The target is the bacterial crossover junction endodeoxyribonuclease RuvC: MIILGVDPGSLRTGYGAIETDGRRHRLLEMGTFAPSPRLELPLRLRAIHAGLAKVIARLRPDVLAVEDVFHAANARSALVLGHVRGVVLLAGADAGLAVSAFPPATVKVQVTGFGRAEKAQVAMMVSRILALEEQASGDAADALAVALCHAHLSAVARPAS

The starting design is a 63-residue minibinder: MRWRLVAKETEEVDGVEITIEIFESDDGRLLVKITFRDEDGSEWTVTAPPNATLEEVLRALRQ

Co-folded model of the target and the binder:
């Protein structure tokens, strides 16, 4: 099973794709899209959509995994983040992908074992699970965490029930 | 697992800066990271093991 995780961001959007049987995972590809902040919002959204469409076309994932909407620092940031997330969902729908969405705490539990994990702890665990160390950082690591969350939940029941 | 940089090349094609970095792990696995930076400051990164998928990425970028 191929899972494409995406971490929508107002300035930088991360993605990470894994191949998995639910227990063993390997990196297929990871990366980021950071359109210039000097571009108008519609052009930045177009760039994110086009980049994701290319990733989906070459990787042919079975599932698109994203985080649920989370709190932003202000209403404008929340709206921009919502636009980016909408573009991510559209790219998945255009390709006919199944979509999974997870609360941030669920992603943290599935990757680190506890829901109050810090971002650095999540990134460290992603890197250990995929044997990437400092190669998985920032938004790409967050995107891989979402993909791993789906992989763990879609397999047999969690060991720590 | 430690990854070390074993090759780095930077080139510019039609105003796009392309950086290719190759990393090797302690057990001999490879990762290739490609960074694109447009003149307007836009940036795109792709990191993958060297395989047919990575070759498709490189081919598409040379279009």
């Amino acid at each position: 099973m191929i899972i494409l995780g995406v971490d929508p961001g107002s300035l930088r959007t991360g993605y990470g794709a894994i191949e998995t049987d639910g227990r063993r995972h390997r990196l297929l590809e990871m990366g980021t899209f950071a359109p210039s902040p000097r571009l108008e919002l519609p052009l930045r959204l177009r760039a994110i959509h086009a980049g994701l469409a290319k990733v989906i076309a070459r990787l042919r994932p079975d599932v698109l995994a994203v985080e649920d909407v989370f709190h932003a620092a202000n209403a404008r940031s929340a709206l921009v983040l919502g636009h980016v997330r909408g573009v991510v969902l559209l790219a998945g729908a255009d390709a006919g992908l199944a979509v999974s969405a997870f609360p941030p705490a669920t992603v943290k539990v599935q990757v680190t074992g506890f829901g109050r994990a810090e971002k650095a702890q999540v990134a460290m665990m992603v890197s250990r699970i995929l044997a990437l160390e400092e190669q998985a950082s920032g938004d790409a690591a967050d995107a891989l965490a979402v993909a791993l969350c789906h992989a763990h939940l879609s397999a047999v029941a969690r060991p720590a029930s | 697992m430690r990854w070390r940089l074993v090759a780095k090349e930077t080139e510019e094609v039609d105003g796009v800066e392309i950086t290719i970095e190759i990393f090797e792990s302690d057990d001999g696995r490879l990762l290739v990271k490609i960074t694109f930076r447009d003149e307007d400051g836009s940036e795109w990164t792709v990191t993958a093991p060297p395989n047919a998928t990575l070759e498709e990425v490189l081919r598409a970028l040379r279009q």

The site centres on a target strand, Met30 to Ala34, which pairs backbone to backbone with the binder's fourth strand. Around it lie the target's Arg12, its Pro35–Arg38 loop, the helix bearing Arg58, and the Ala131–Gln135 loop. All structures and binding effects here are model predictions, and experiments might disagree.

Each mutant is made from, and compared with, the best design so far, called the parent.

## Along the pairing strand

Q: Binder Gly41 grazes target Ser36, Glu43 forms a salt bridge with target Arg12, and Thr45 hydrogen-bonds to target Thr32. What does G41Q+E43M+T45L do?

A: Predicted binding is greatly reduced, and no reliable pose emerges. Losing the salt bridge may contribute, but the three effects cannot be separated.

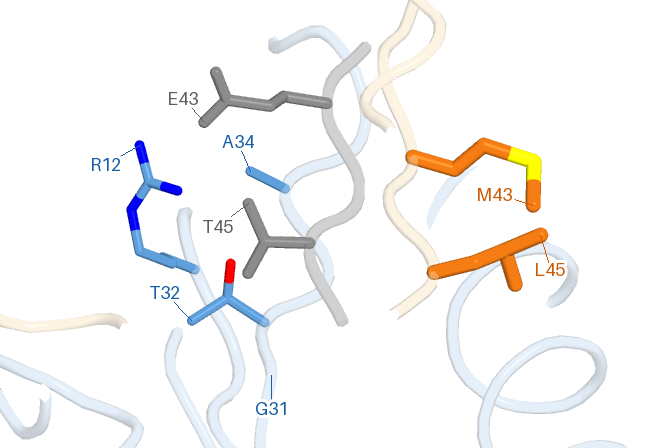
T45L and E43M are overlaid on the parent's pose, old side chains gray and new ones orange, with target Arg12, Thr32 and Ala34 in blue. These views use one predicted model apiece and draw its polar contacts as dashes; the text counts only contacts that most of the models share.

## Two methionines and a threonine

Q: Binder Arg29 brushes target Ala131, Ser42 rests on target Pro35 and bonds to the Ser36 backbone, and Thr47 pairs with target Met30. How does R29M+S42T+T47M fare?

A: It is predicted to destabilize the complex. Binder Thr42 and Met47 keep the old contacts, and Met47 even adds target Gln135, so the contacts do not explain the decline.

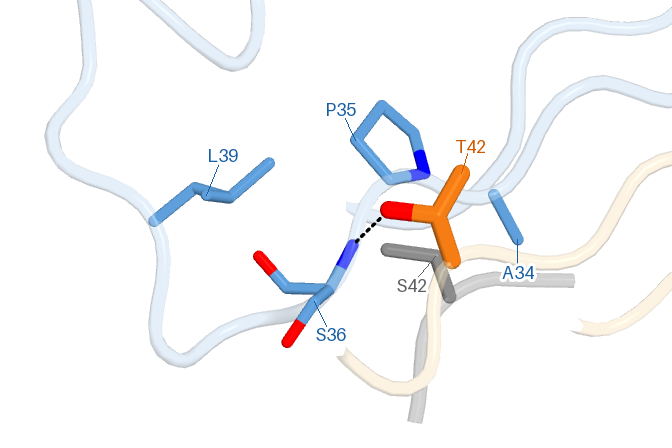
S42T is shown beside target Pro35 and Ser36.

## The N-terminus and Asp40

Q: Binder Arg2 skims target Glu133, Trp3 lies along the same loop, and the Asp40 backbone bonds to target Ser36 and Arg38. What follows from R2Y+W3H+D40V?

A: Predicted binding is essentially unchanged, so the parent stays. Binder Tyr2 and His3 gain hydrogen bonds to target Glu133, perhaps offsetting those lost to target Ala131 and Arg38.

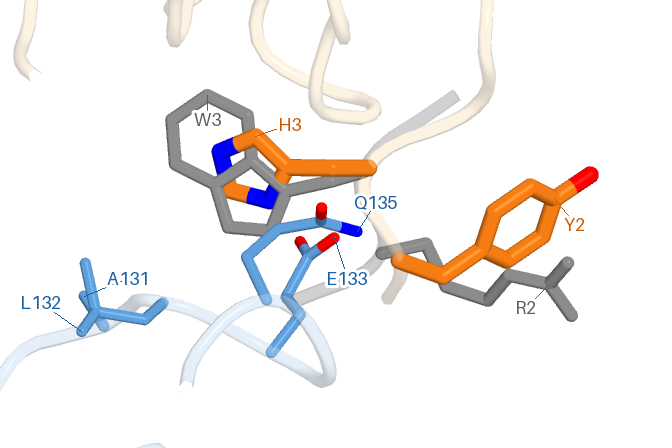
W3H and R2Y appear with target Leu132, Glu133 and Gln135.

## Positions 40, 42 and 56

Q: Binder Asp40 and Ser42 both hold target Ser36, while Glu56 only just reaches target Arg58. What about D40E+S42W+E56N?

A: Predicted binding is reduced. Binder Trp42 loses serine's hydrogen bond and Thr45 its side-chain bonds, although Trp44 gains one to target Tyr15. Tryptophan may be too large to sit against the target loop.

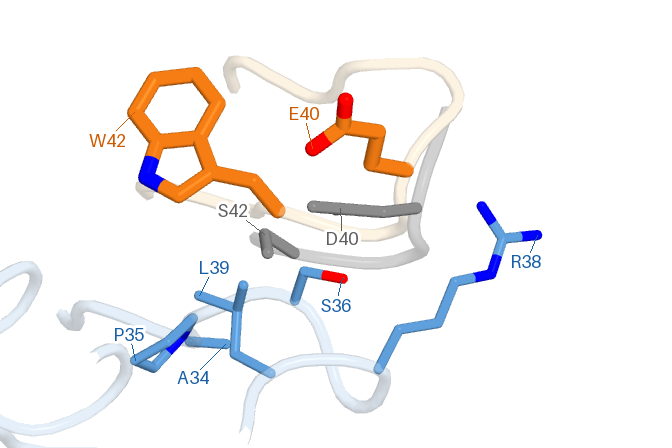
D40E and S42W are drawn with target Pro35, Ser36 and Arg38.

## Around the rim

Q: Binder Met1, Phe23 and Val57 lean on target Ala131, Gln135 and Arg58, respectively. What does M1G+F23W+V57I do?

A: Predicted binding is improved, and this mutant becomes the parent. Binder Trp23 and Ile57 keep the same partners, Gly1 makes little contact, and Trp3 shifts its hydrogen bond from the backbone of target Ala131 to that of Leu132. The larger side chains may fill the rim better, though no substitution is tested alone.

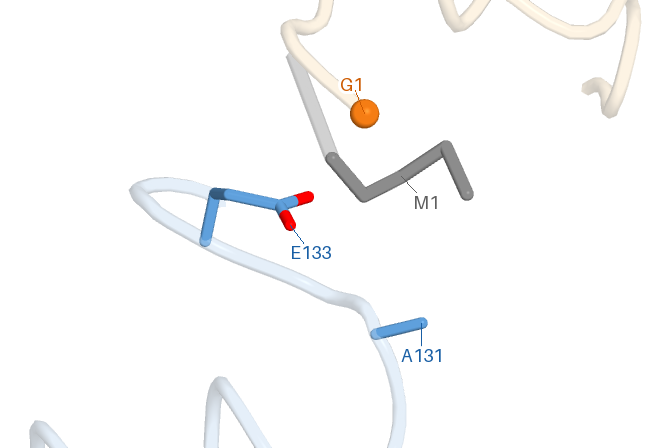
M1G is shown near target Ala131 and Glu133.

## Both ends of the fourth strand

Q: Binder Gly41 and Ser42 sit by the target's Ser36 loop, and Ala48 meets target Glu29. How does G41K+S42D+A48N compare with the new parent?

A: It is predicted to destabilize the complex severely, leaving no dependable pose. All three small residues grow, so crowding is plausible.

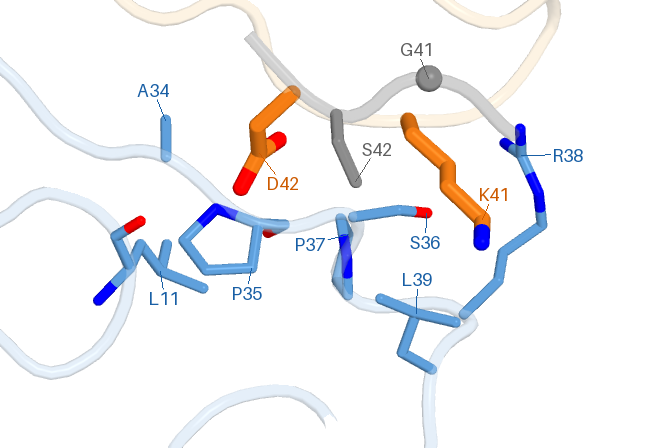
S42D and G41K are overlaid on the parent's pose near target Pro35, Ser36 and Arg38.

## Two tryptophans and a glycine

Q: Binder Trp3 contacts target Leu132, Glu134 and Gln135, Gly41 skims target Ser36, and Trp44 lies against target Phe33. What comes of W3N+G41L+W44I?

A: Predicted binding is sharply reduced, and the binder cannot be placed with confidence. Removing two broad aromatic surfaces probably costs packing, although replacing glycine may also matter.

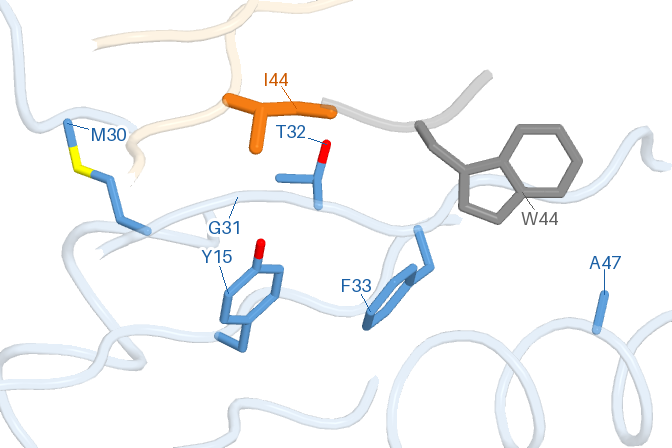
W44I is overlaid on the parent's pose beside target Tyr15 and Phe33.

## Moving a charge

Q: Binder Glu43 pairs with target Arg12, Val46 touches target Glu29, and Ile57 meets target Arg58. What does E43L+V46E+I57A do?

A: A large destabilization is predicted, with no trustworthy pose. The mutant removes a favourable charge pair and puts an acid near target Glu29, which may repel it.

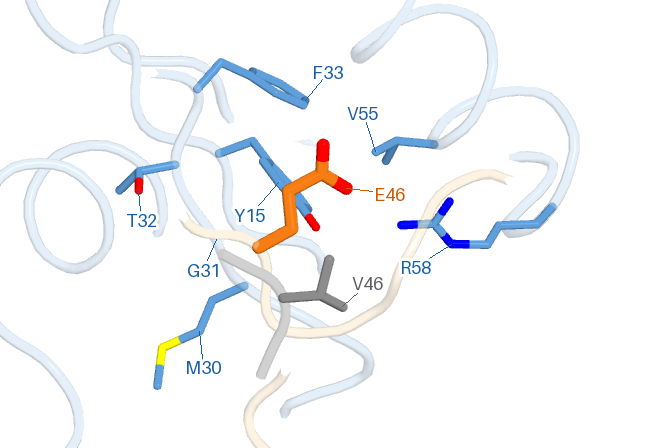
V46E is overlaid on the parent's pose among target Tyr15, Phe33 and Arg58.

## Three polar replacements

Q: Binder Trp23 rests on target Gln135, Asp40 bonds to target Ser36 and Arg38, and Trp44 covers target Phe33. How does W23D+D40Q+W44Q fare?

A: Predicted binding is greatly reduced, and the pose is uncertain. Smaller polar groups probably cannot replace the packing of the tryptophan rings.

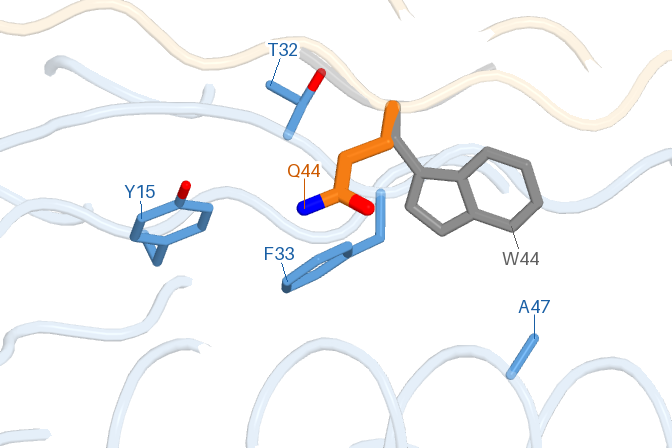
W44Q appears with target Tyr15, Thr32 and Phe33.

## Leu31 and two loop residues

Q: Binder Arg2 brushes target Glu133, Leu31 touches target Gln135, and Asp40 holds target Ser36 and Arg38. What about R2K+L31G+D40H?

A: This mutant is predicted to destabilize the complex strongly. Binder Gly31 loses contact, Trp3 loses its hydrogen bond, and His40 trades the bond to target Arg38 for packing against target Leu39. Glycine may also loosen the binder's sheet.

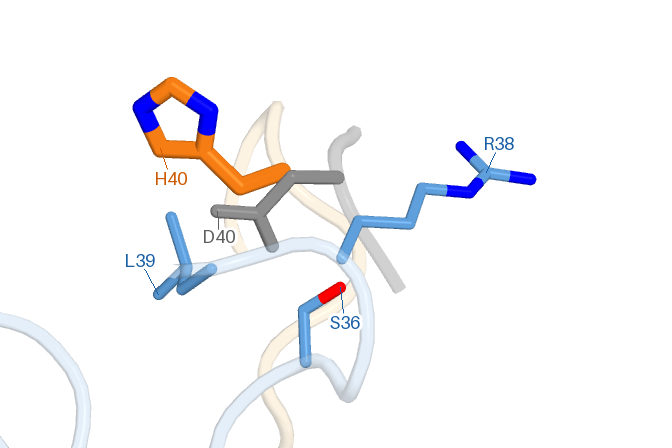
D40H is shown with target Ser36, Arg38 and Leu39.

## Charges around the turn

Q: Binder Glu39 grazes target Arg38, while Asp40 and Ser42 bond to target Ser36. What follows from E39D+D40E+S42R?

A: Predicted binding is much reduced, without a reliable pose. Arginine may be too long for serine's place, and it brings positive charge toward target Arg38.

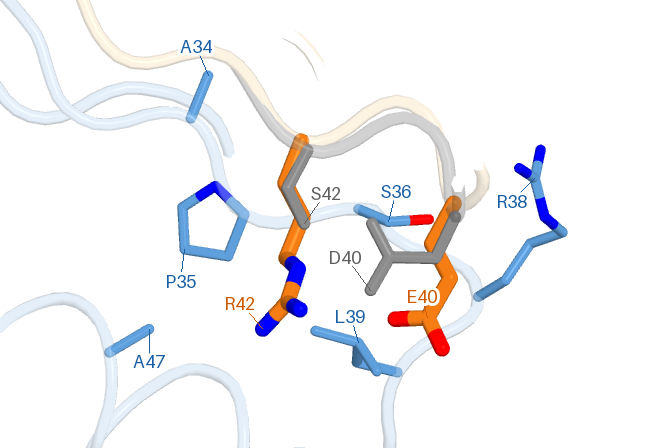
S42R and D40E are overlaid on the parent's pose by target Pro35, Ser36 and Arg38.

## Two threonines and a glutamate

Q: Binder Glu39 skims target Arg38, Thr45 bonds to target Thr32 through both backbone and hydroxyl, and Thr53 touches target Arg58. What does E39D+T45V+T53I do?

A: Predicted binding is about unchanged, and the parent is kept. Binder Val45 retains only the backbone pairing, and the binder's helix largely releases target Arg58. Valine resembles threonine in shape, suggesting that shape matters more here than the hydroxyl.

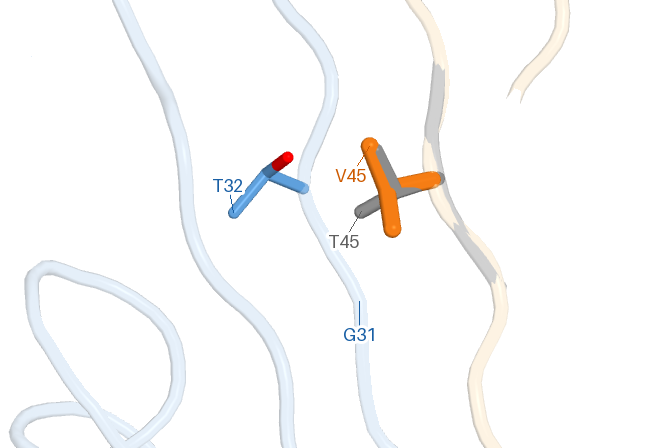
T45V is drawn beside target Gly31 and Thr32.

## Three acidic residues

Q: Binder Glu39 and Asp40 face target Arg38, while Glu43 bonds to target Arg12 and Ala34. How does E39D+D40Y+E43P fare?

A: It is predicted to destabilize the complex greatly, and no pose is convincing. Proline lacks both the charge for a salt bridge and the backbone NH used in strand pairing, which probably contributes.

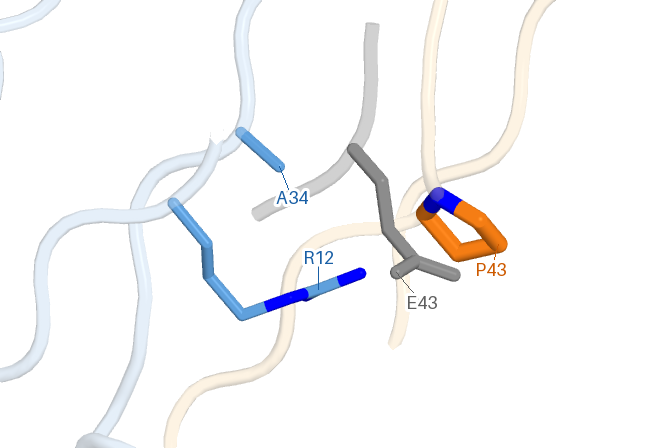
E43P is overlaid on the parent's pose with target Arg12 and Ala34.

## Sheet and helix together

Q: Binder Leu31, Val46 and Thr53 contact target Gln135, Glu29 and Arg58, respectively. What comes of L31M+V46F+T53D?

A: Predicted binding is reduced. Binder Met31 switches to target Leu27, while Phe46 and Asp53 keep the old partners. Phenylalanine may be too bulky, but the contacts give no clear cause.

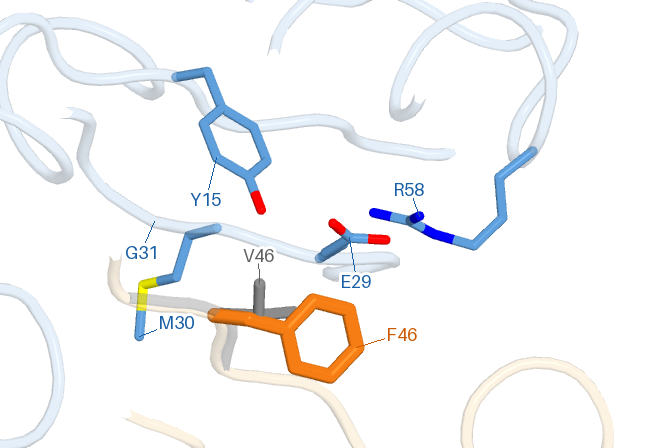
V46F appears among target Tyr15, Glu29 and Arg58.

## Larger side chains on the strand

Q: Binder Glu43 pairs with target Arg12, and Val46 and Ala48 both meet target Glu29. What about E43Y+V46F+A48K?

A: The substitutions are predicted to destabilize the complex. Binder Tyr43 keeps the backbone bond to target Ala34 but has no salt bridge, Thr45 loses a hydrogen bond, and the helix leaves target Arg58. Added bulk may hold the surfaces apart.

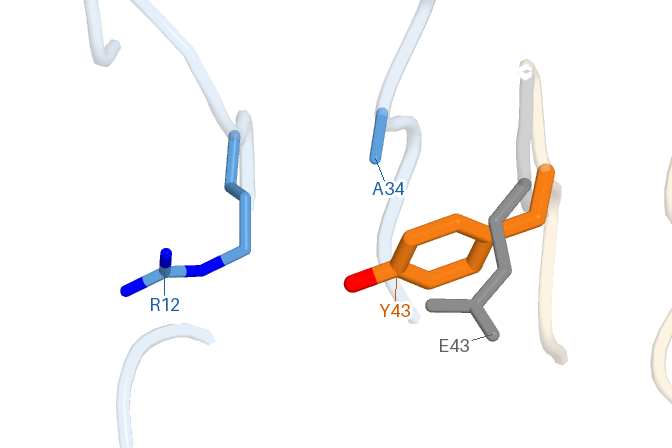
E43Y is shown with target Arg12 and Ala34.

## Two aromatics and a lysine

Q: Binder Asp40 bonds to target Ser36 and Arg38, Glu43 pairs with target Arg12, and Asn51 brushes target Leu28. What does D40Y+E43W+N51K do?

A: Predicted binding is sharply reduced, with the binder's placement unresolved. The missing salt bridge is again a plausible contributor.

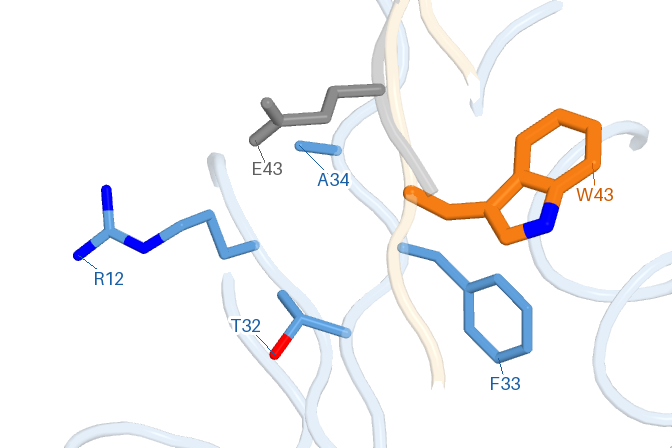
E43W is drawn near target Arg12, Thr32 and Ala34.

## Mid-strand and Pro49

Q: Binder Trp44 lies on target Phe33, Thr45 bonds to target Thr32, and Pro49 skims target Leu27 and Leu28. How does W44K+T45L+P49W fare?

A: Severe destabilization is predicted, and no dependable pose appears. Losing the aromatic ring at 44 and the strand-favouring β-branch at 45 could both matter.

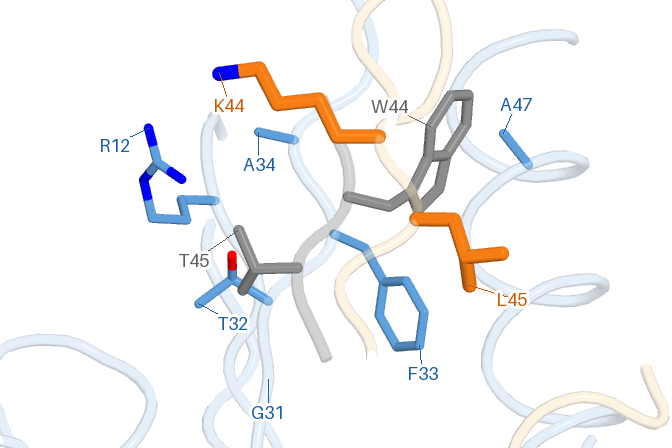
T45L and W44K are overlaid on the parent's pose beside target Thr32 and Phe33.

## Positions 45, 48 and 57

Q: Binder Thr45, Ala48 and Ile57 meet target Thr32, Glu29 and Arg58, respectively. What follows from T45Y+A48N+I57W?

A: Predicted binding is greatly reduced, leaving the pose uncertain. Three larger side chains may overfill the interface.

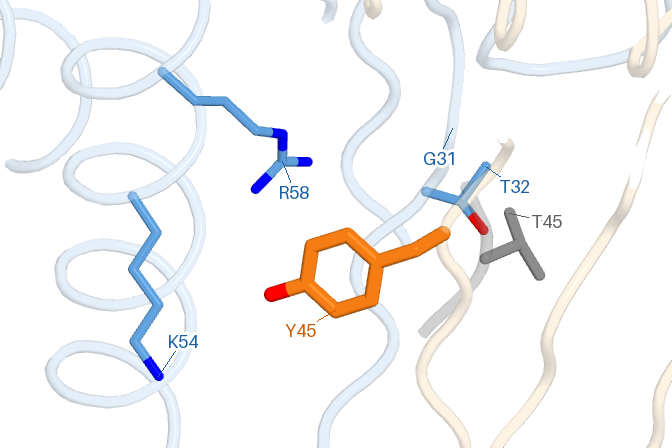
T45Y is overlaid on the parent's pose with target Thr32, Lys54 and Arg58.

## Away from the interface

Q: Binder Ile22, in the second strand, and Ala60 and Leu61, in the helix, make no lasting contact with the target. What does I22T+A60Q+L61V do?

A: It is predicted to stabilize the complex and becomes the parent. The new residues make no lasting contact either, so any explanation is indirect, perhaps an adjustment of the binder's own fold.

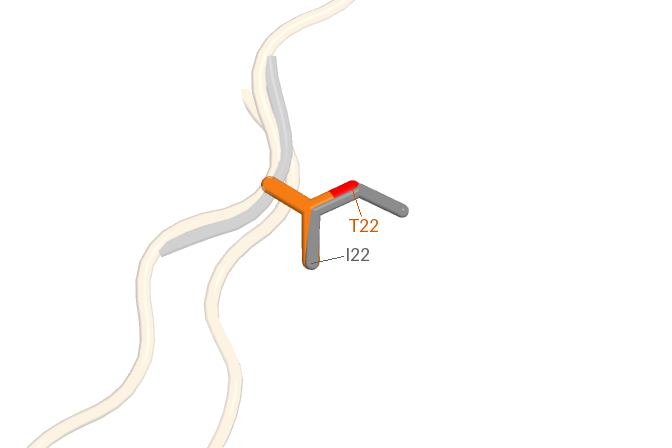
I22T is shown with no target residue close enough to draw.

## What this target wants

The best design overall carries M1G+F23W+V57I and I22T+A60Q+L61V. Its predicted binding is improved over the start, and its interface is modelled with confidence.

Its sequence is: GRWRLVAKETEEVDGVEITIETWESDDGRLLVKITFRDEDGSEWTVTAPPNATLEEILRQVRQ

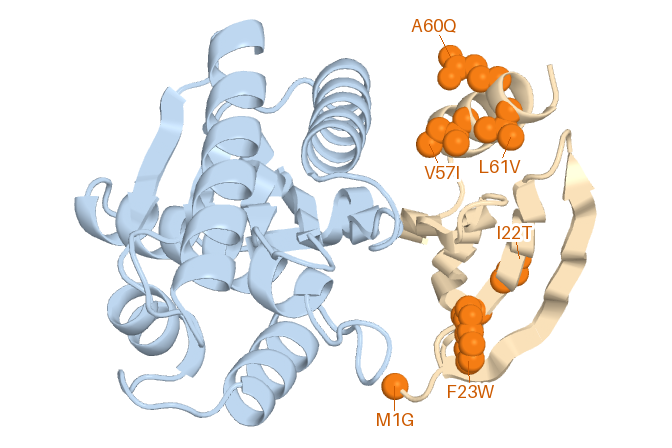
The final complex shows the target in pale blue and the binder in pale orange, with side chains that differ from the start as orange spheres.

The predictions favour a binder strand whose positions 43, 45 and 47 pair with target Ala34, Thr32 and Met30. Because substitutions always come in threes, side-chain preferences remain inferences. They point to binder Glu43 opposite target Arg12, aromatic Trp44 against target Phe33, and compact, β-branched threonine or valine at 45. Small residues seem to suit the neighbouring binder positions: Gly41 and Ser42 by the target's Ser36 loop, and Val46 and Ala48 by target Glu29.

At the rim, the predictions favour binder Trp3, Trp23 and Leu31 around target Gln135, and Ile57 against target Arg58. Binder position 40 bonds through its backbone, and one mutant tolerates valine there alongside histidine at 3. The changes to avoid, as modelled, are replacing binder Glu43 or Trp44, stripping the side chain from Leu31, and adding bulk or charge at the strand's small positions.